Q: What is the target?

A: An AsnC family protein from Rhodobacterales, possibly just one domain of it. The binder is a nanobody.

Q: Here are the starting sequences.

Target: MRATFVQLRCKPGQTYKVAEQIMLKELHSELYSTSGDWDLLIKLYIPEDQDIGKFINEMLVDVAGVERSLTTLTFKAF

Nanobody: QVQLVESGGGLVQAGGSLRLSCAASGITVRSSDMAWYRQDPGKQRALVARIYFDGSIKYDDSVKGRFTISRDNAKNTVHLQMNSLKPEDTAVYYCNALRLRDPEEYWGQGTQVTVSS

Predicted starting complex, target first:
Amino acid sequence: MRATFVQLRCKPGQTYKVAEQIMLKELHSELYSTSGDWDLLIKLYIPEDQDIGKFINEMLVDVAGVERSLTTLTFKAF
Amino acid sequence: QVQLVESGGGLVQAGGSLRLSCAASGITVRSSDMAWYRQDPGKQRALVARIYFDGSIKYDDSVKGRFTISRDNAKNTVHLQMNSLKPEDTAVYYCNALRLRDPEEYWGQGTQVTVSS
């Protein structure tokens, strides 16, 4: 399985509320609050036979407080 | 500790019905991909039906229209309703779970289904 990373930019003051909603989905491997231009970093392992876009959409559906997301696919772990 | 416990197998006449159940503990059915597999003697396990965490469903072509997979998220259970059973459906049926958080696959012990002609 390859890792996929999602970074979220959250509305001011909403980062921990967004994180709580993501935790309740139980789809993430790792979840961190981060400094800089993004507020949350999510590590996912998406099964090879599943649509990546659909998986991420299901993780984020009905999650209040998200302004932007950025998905980073990976190809090889060293 | 993840545990999957199947029940509902047995002996049934051709044309009859059985309902298999899988009780899950240590894993959340709502957040997992759940499946039923079958194993014939001397063969590899084969997918019968899968219900994905998002609620979408996939069936093997041989069981479409006869079998229905379902889940009860509140009871943390998965079911396989087996109708119009044929002798060819005779096999050991296994509950399978793919936990999506830190993905790992789990198997039950299996339940025997025997369909007599």

Where is the site?

A: It spans the target's Met1, the stretch from Leu24 to Ser29, and residues between Tyr45 and Glu58. Leu27, Pro47 and Phe55 offer nonpolar surface among polar and charged neighbours. Numbering is sequential along each chain, rather than by an antibody scheme. All structures and binding effects here are computed predictions, not measurements.

Q: Each round changes the nanobody's running best, initially the starting design. Can I make Leu100→Ala without losing binding?

A: No, predicted binding drops sharply. Leu100, in CDR3, rests against the target's Leu27, Pro47 and Phe55, while the alanine variant has no reliable placement. A methyl group is probably too small to cover that patch.

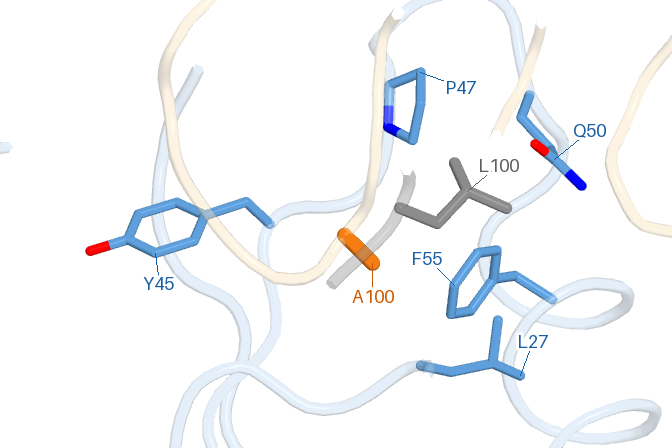
Leu100→Ala near target Leu27, Pro47 and Phe55, with the old side chain gray, the new one orange and target residues blue. Each close-up shows one of several predicted models, with close polar atoms joined by dashes; some don't hold up in repeat predictions, and the text doesn't count them.

Q: What's the verdict on Leu100→Glu?

A: Unfavourable, with weaker predicted binding. The binding arrangement is again uncertain. Glutamate has more reach than alanine, but burying its charge against the same nonpolar patch is likely costly.

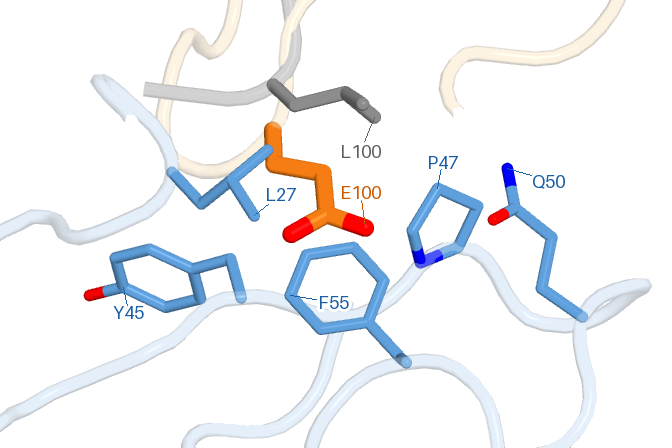
Leu100→Glu laid onto the earlier design's pose, near target Leu27, Pro47 and Phe55.

Q: Would Ser56→Gly improve on the running best?

A: No, it's predicted to be a lateral change. Ser56, in CDR2, only grazes target Lys54, and glycine makes no lasting contact, so there seems little to lose.

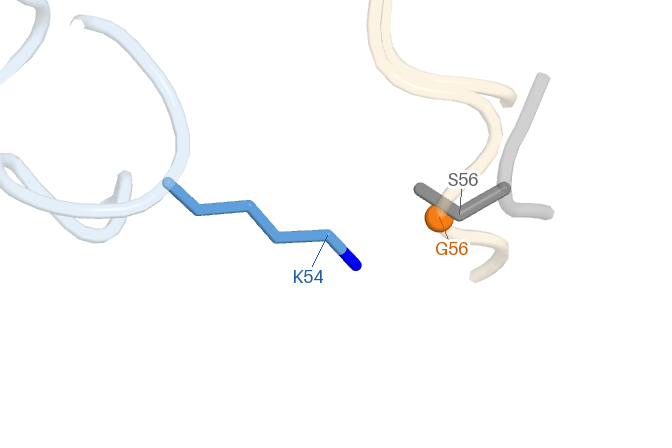
Ser56→Gly beside target Lys54.

Q: Tell me plainly whether Leu98→Ile helps or harms.

A: It harms predicted binding. Leu98, in CDR3, lies against target Pro47, and the isoleucine variant cannot be placed with confidence. Both side chains are greasy, so isoleucine's branching nearer the backbone may be the poor fit.

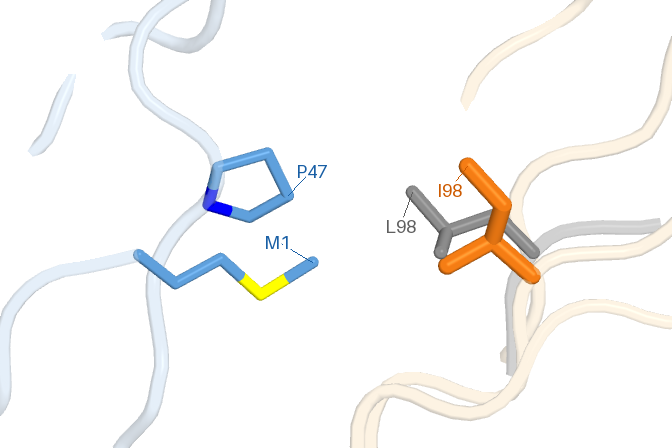
Leu98→Ile near target Met1 and Pro47.

Q: Tighter or looser after Ser31→Gly?

A: Looser, as modelled. Ser31, in CDR1, hydrogen-bonds to the backbone of target Lys25 and nestles against target Glu26. Glycine only brushes them, and may also make the loop floppier.

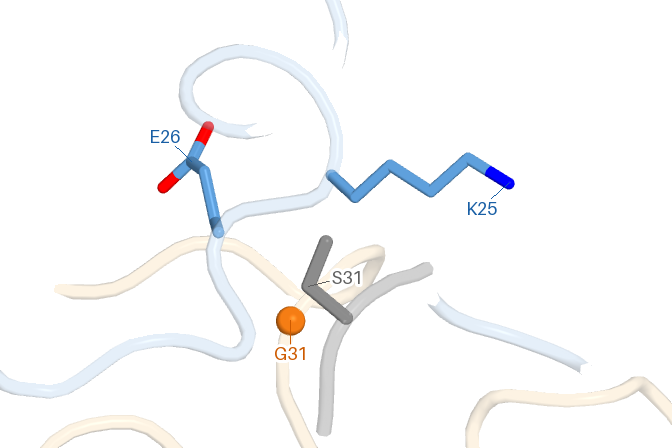
Ser31→Gly beside target Lys25 and Glu26.

Q: True or false: Leu98→Lys would boost affinity.

A: False; predicted affinity falls steeply. Leucine's contact with target Pro47 gives way to an uncertain pose. Together with the isoleucine result, this suggests the spot needs both nonpolar character and a particular shape.

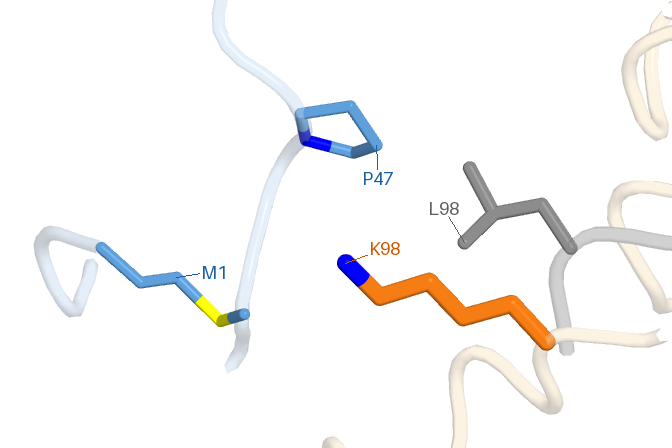
Leu98→Lys near target Met1 and Pro47.

Q: Can I make Asp33→His without worrying about binding?

A: No, binding is expected to be far weaker. Asp33, in CDR1, hydrogen-bonds to target Gln50, whereas the histidine variant finds no convincing placement. Its bulkier ring may not fit where the short carboxylate meets the amide.

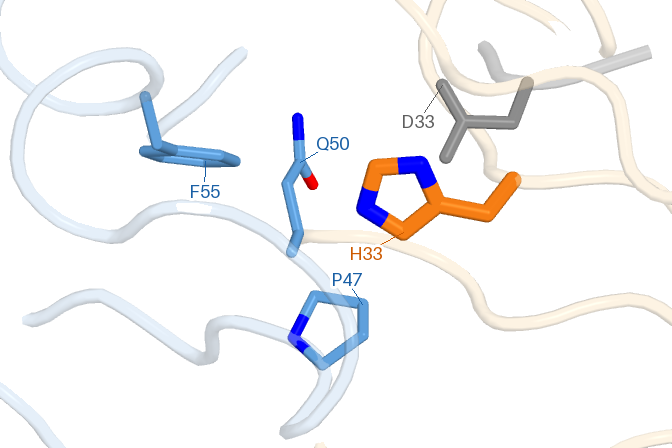
Asp33→His near target Pro47, Gln50 and Phe55.

Q: What's the verdict on Ser56→Leu with Asp102→Tyr?

A: Neutral, with predicted binding about unchanged. Leu56 gives up serine's faint touch on target Lys54. In CDR3, Tyr102 still leans on target Ser29 but lacks aspartate's hydrogen bond to it. The pair is tolerated, though opposing effects could cancel. The starting design remains the running best.

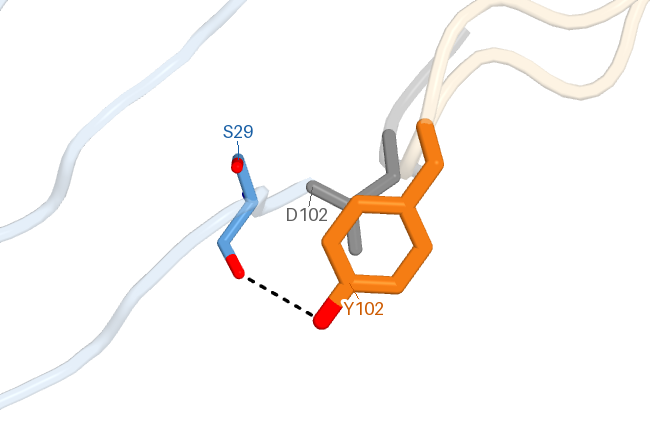
Asp102→Tyr beside target Ser29.

Q: Would Asp102→Asn improve on it?

A: Yes, a predicted improvement, and it becomes the running best. Asn102 stays against target Ser29, and their hydrogen bond now involves backbone. A neutral amide may suit this spot by keeping polar bonding while shedding a charge.

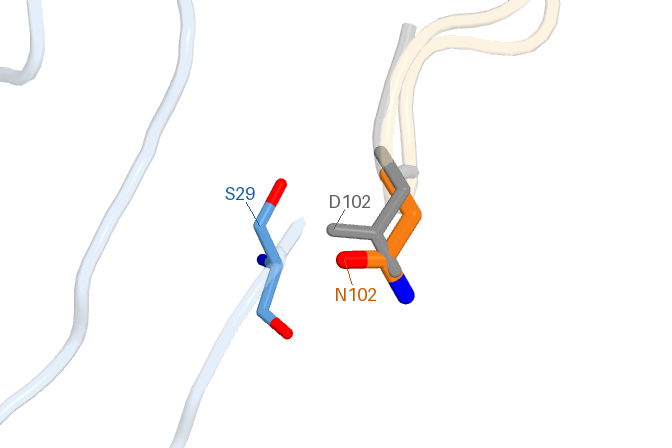
Asp102→Asn beside target Ser29.

Q: Does Asp54→Leu with Pro103→Gly help or harm?

A: It harms, by prediction. In CDR2, Asp54 touches target Glu58 and forms a salt bridge with target Lys54. Leucine touches both and adds target Phe55, but loses the bridge. In CDR3, Pro103 sits against target Met1 and Tyr45, while glycine merely skims Met1.

The nanobody's Asn102 also lets go of target Ser29, although its Arg101 gains a hydrogen bond to the backbone of target His28. Losing proline's rigidity may unsettle CDR3, but neither swap is isolated.

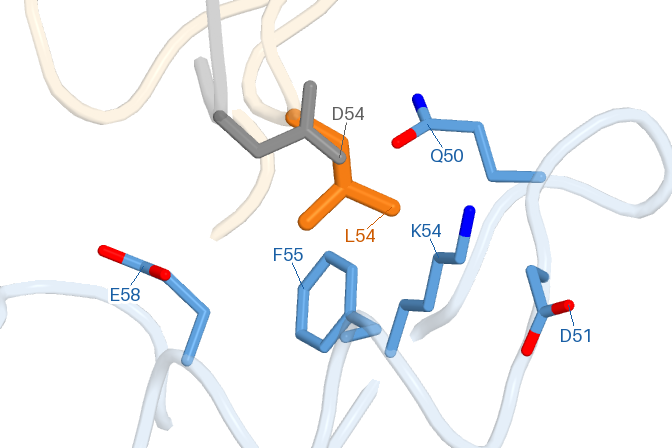
Asp54→Leu near target Lys54, Phe55 and Glu58.

Q: Tighter or looser with Ser31→Gly, now that Asn102 is in place?

A: Much looser, as computed. Glycine again loses serine's backbone hydrogen bond and hardly reaches target Lys25 or Glu26. The nanobody's Arg101 leaves Glu26 and its Asn102 bonds differently to target Ser29. A new contact between nanobody Thr28 and target Glu26 apparently cannot compensate.

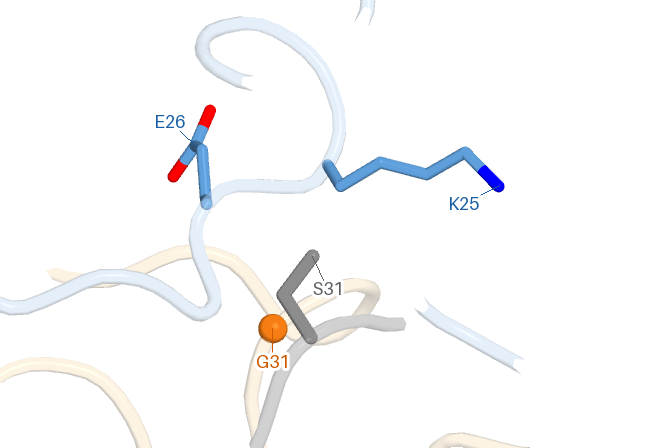
Ser31→Gly in the Asn102 design, beside target Lys25 and Glu26.

Q: True or false: Asp33→Thr with Asp54→Ala would boost affinity.

A: False; predicted affinity goes down. Thr33 loses the hydrogen bond to target Gln50. Ala54 still touches target Lys54, but without the salt bridge or the contact with target Glu58. The nanobody's Leu100 and Asn102 lose target Leu27 and Ser29 respectively, and its Arg30 nears the like-charged target Lys25. Either swap could be responsible.

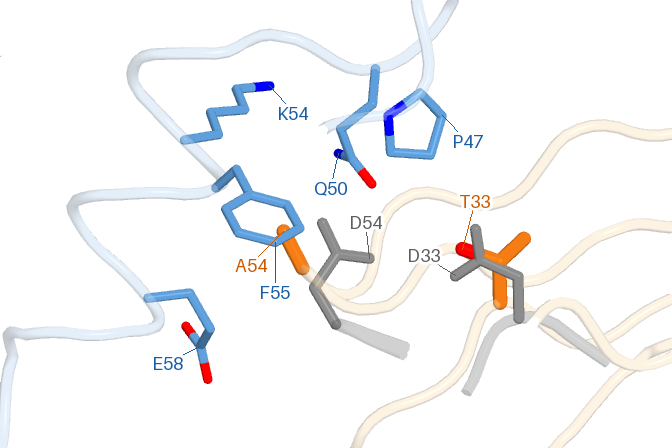
Asp33→Thr and Asp54→Ala near target Gln50, Lys54 and Glu58.

Q: Can I make Ser31→Ala without losing binding?

A: Yes, predicted binding holds steady, and the running best keeps serine. Alanine loses the hydrogen bond to target Lys25 but stays against target Glu26, which nanobody Thr28 now also rests on. Since glycine fares worse, having a small side chain seems to matter more than the hydroxyl.

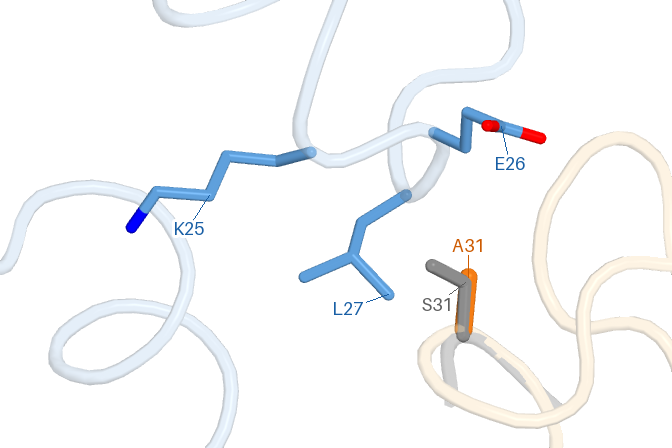
Ser31→Ala near target Lys25, Glu26 and Leu27.

Q: What's the verdict on Asp54→Tyr?

A: Favourable: predicted binding improves, and Tyr54 joins Asn102 in the running best. The salt bridge goes, but tyrosine spreads across the target's Gln50, Lys54, Phe55 and Glu58 and hydrogen-bonds to the backbone of its Asp51. Nanobody Ser56 now hydrogen-bonds to target Lys54, and nanobody Arg101 reaches target Leu27. A broad ring with a polar tip seems to suit this mixed surface.

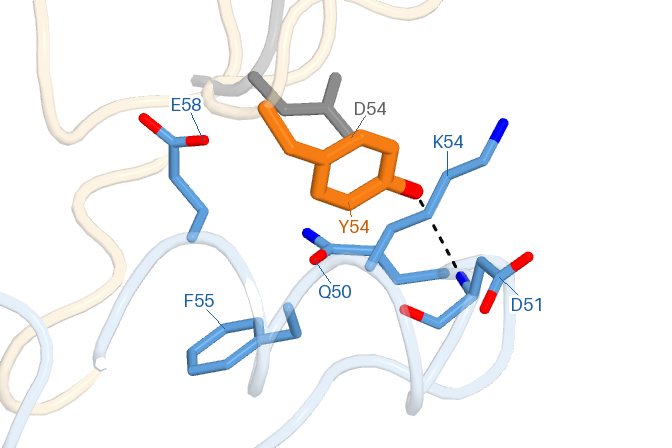
Asp54→Tyr near target Gln50, Asp51, Lys54, Phe55 and Glu58.

Q: Would Phe53→Lys improve on that?

A: No, it's a large predicted setback. Phe53, in CDR2, fits against the target's Leu27, Phe55 and Glu58, and the lysine variant has no dependable pose. Any attraction to the glutamate probably cannot replace the ring's nonpolar packing.

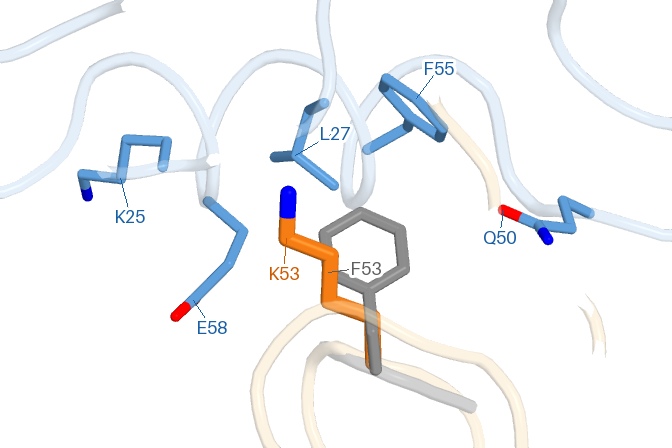
Phe53→Lys laid onto the earlier design's pose, near target Leu27, Phe55 and Glu58.

Q: Tell me plainly whether Ser31→Ala with Tyr52→Leu helps or harms.

A: It helps predicted binding, and both swaps enter the running best. Ala31 keeps serine's contact with target Glu26. In CDR2, Leu52 stays against target Gln50 but gives up tyrosine's packing and hydrogen bond with target Asp49.

Nanobody Arg30 gains a hydrogen bond to the backbone of target Lys25 and a salt bridge with target Glu26, which nanobody Thr28 also settles against. These may outweigh the lost contacts of nanobody Ser56 with target Lys54 and nanobody Leu98 with target Pro47. Alanine alone was neutral earlier, which hints at leucine or the combination, but leucine is never tried alone.

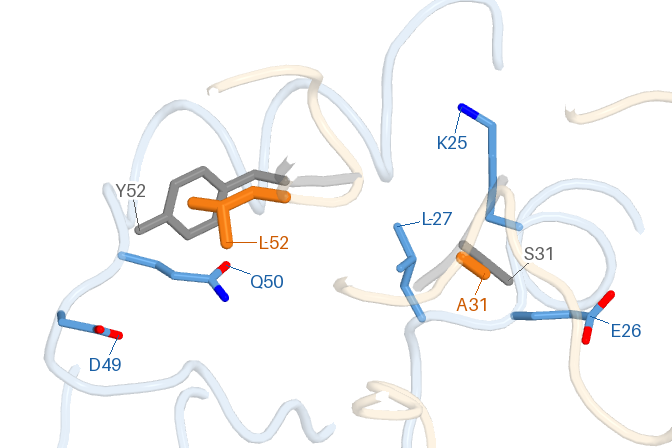
Ser31→Ala and Tyr52→Leu near target Lys25, Glu26, Asp49 and Gln50.

Q: Tighter or looser after Ala31→Tyr with Leu100→Trp?

A: Far looser, the prediction says. Tyr31 leaves target Glu26 for the target's Lys25 and Leu27 and a hydrogen bond to its Asp62. Trp100 keeps leucine's partners and adds target Gln50.

Nanobody Thr28 loses target Glu26, while nanobody Arg30 trades a hydrogen bond to the backbone of target Leu24 for a salt bridge with target Glu58. The added bulk may displace CDR1 despite the new contacts, though neither swap can be blamed alone.

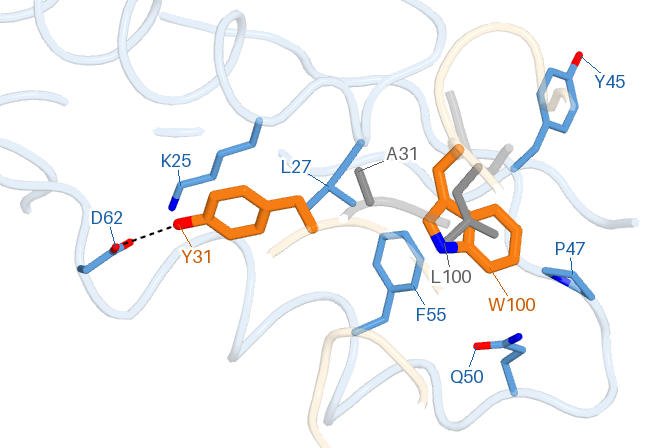
Ala31→Tyr and Leu100→Trp near target Lys25, Leu27, Pro47, Phe55 and Asp62.

Q: Which design comes out best overall?

A: The one carrying Ser31→Ala, Tyr52→Leu, Asp54→Tyr and Asp102→Asn. It is predicted to bind far better than the start, with a confidently modelled interface.

Its sequence: QVQLVESGGGLVQAGGSLRLSCAASGITVRASDMAWYRQDPGKQRALVARILFYGSIKYDDSVKGRFTISRDNAKNTVHLQMNSLKPEDTAVYYCNALRLRNPEEYWGQGTQVTVSS

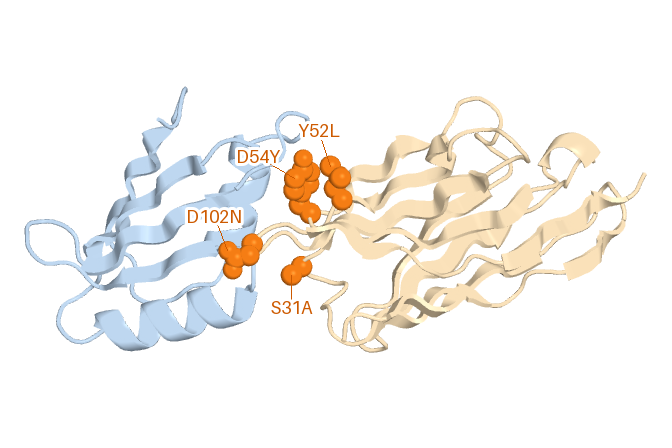
The final complex, with the target pale blue, the nanobody pale orange and side chains that differ from the start as orange spheres.

Q: So what does this target want from a binder?

A: The predictions favor a nonpolar core, with nanobody Phe53 and Leu100 covering target Leu27 and Phe55, and Leu100 also reaching target Pro47. They favor leucine at nanobody position 98, which ends up against target Met1, and tyrosine at 54, where a broad ring can both pack and hydrogen-bond.

Around that core, they favor the nanobody's Asp33 bonding to target Gln50 and its neutral Asn102 bonding to target Ser29. Position 31 suits a small side chain, with nanobody Thr28 and Arg30 holding target Glu26 nearby. Leu52 and Pro103 look worth keeping, though the evidence comes from paired swaps, and position 56 appears tolerant in the starting design.

On the nanobody, they argue against charges at 53, 98 or 100, alanine at 100, isoleucine at 98, histidine at 33, glycine at 31, and large rings at 31 and 100 together.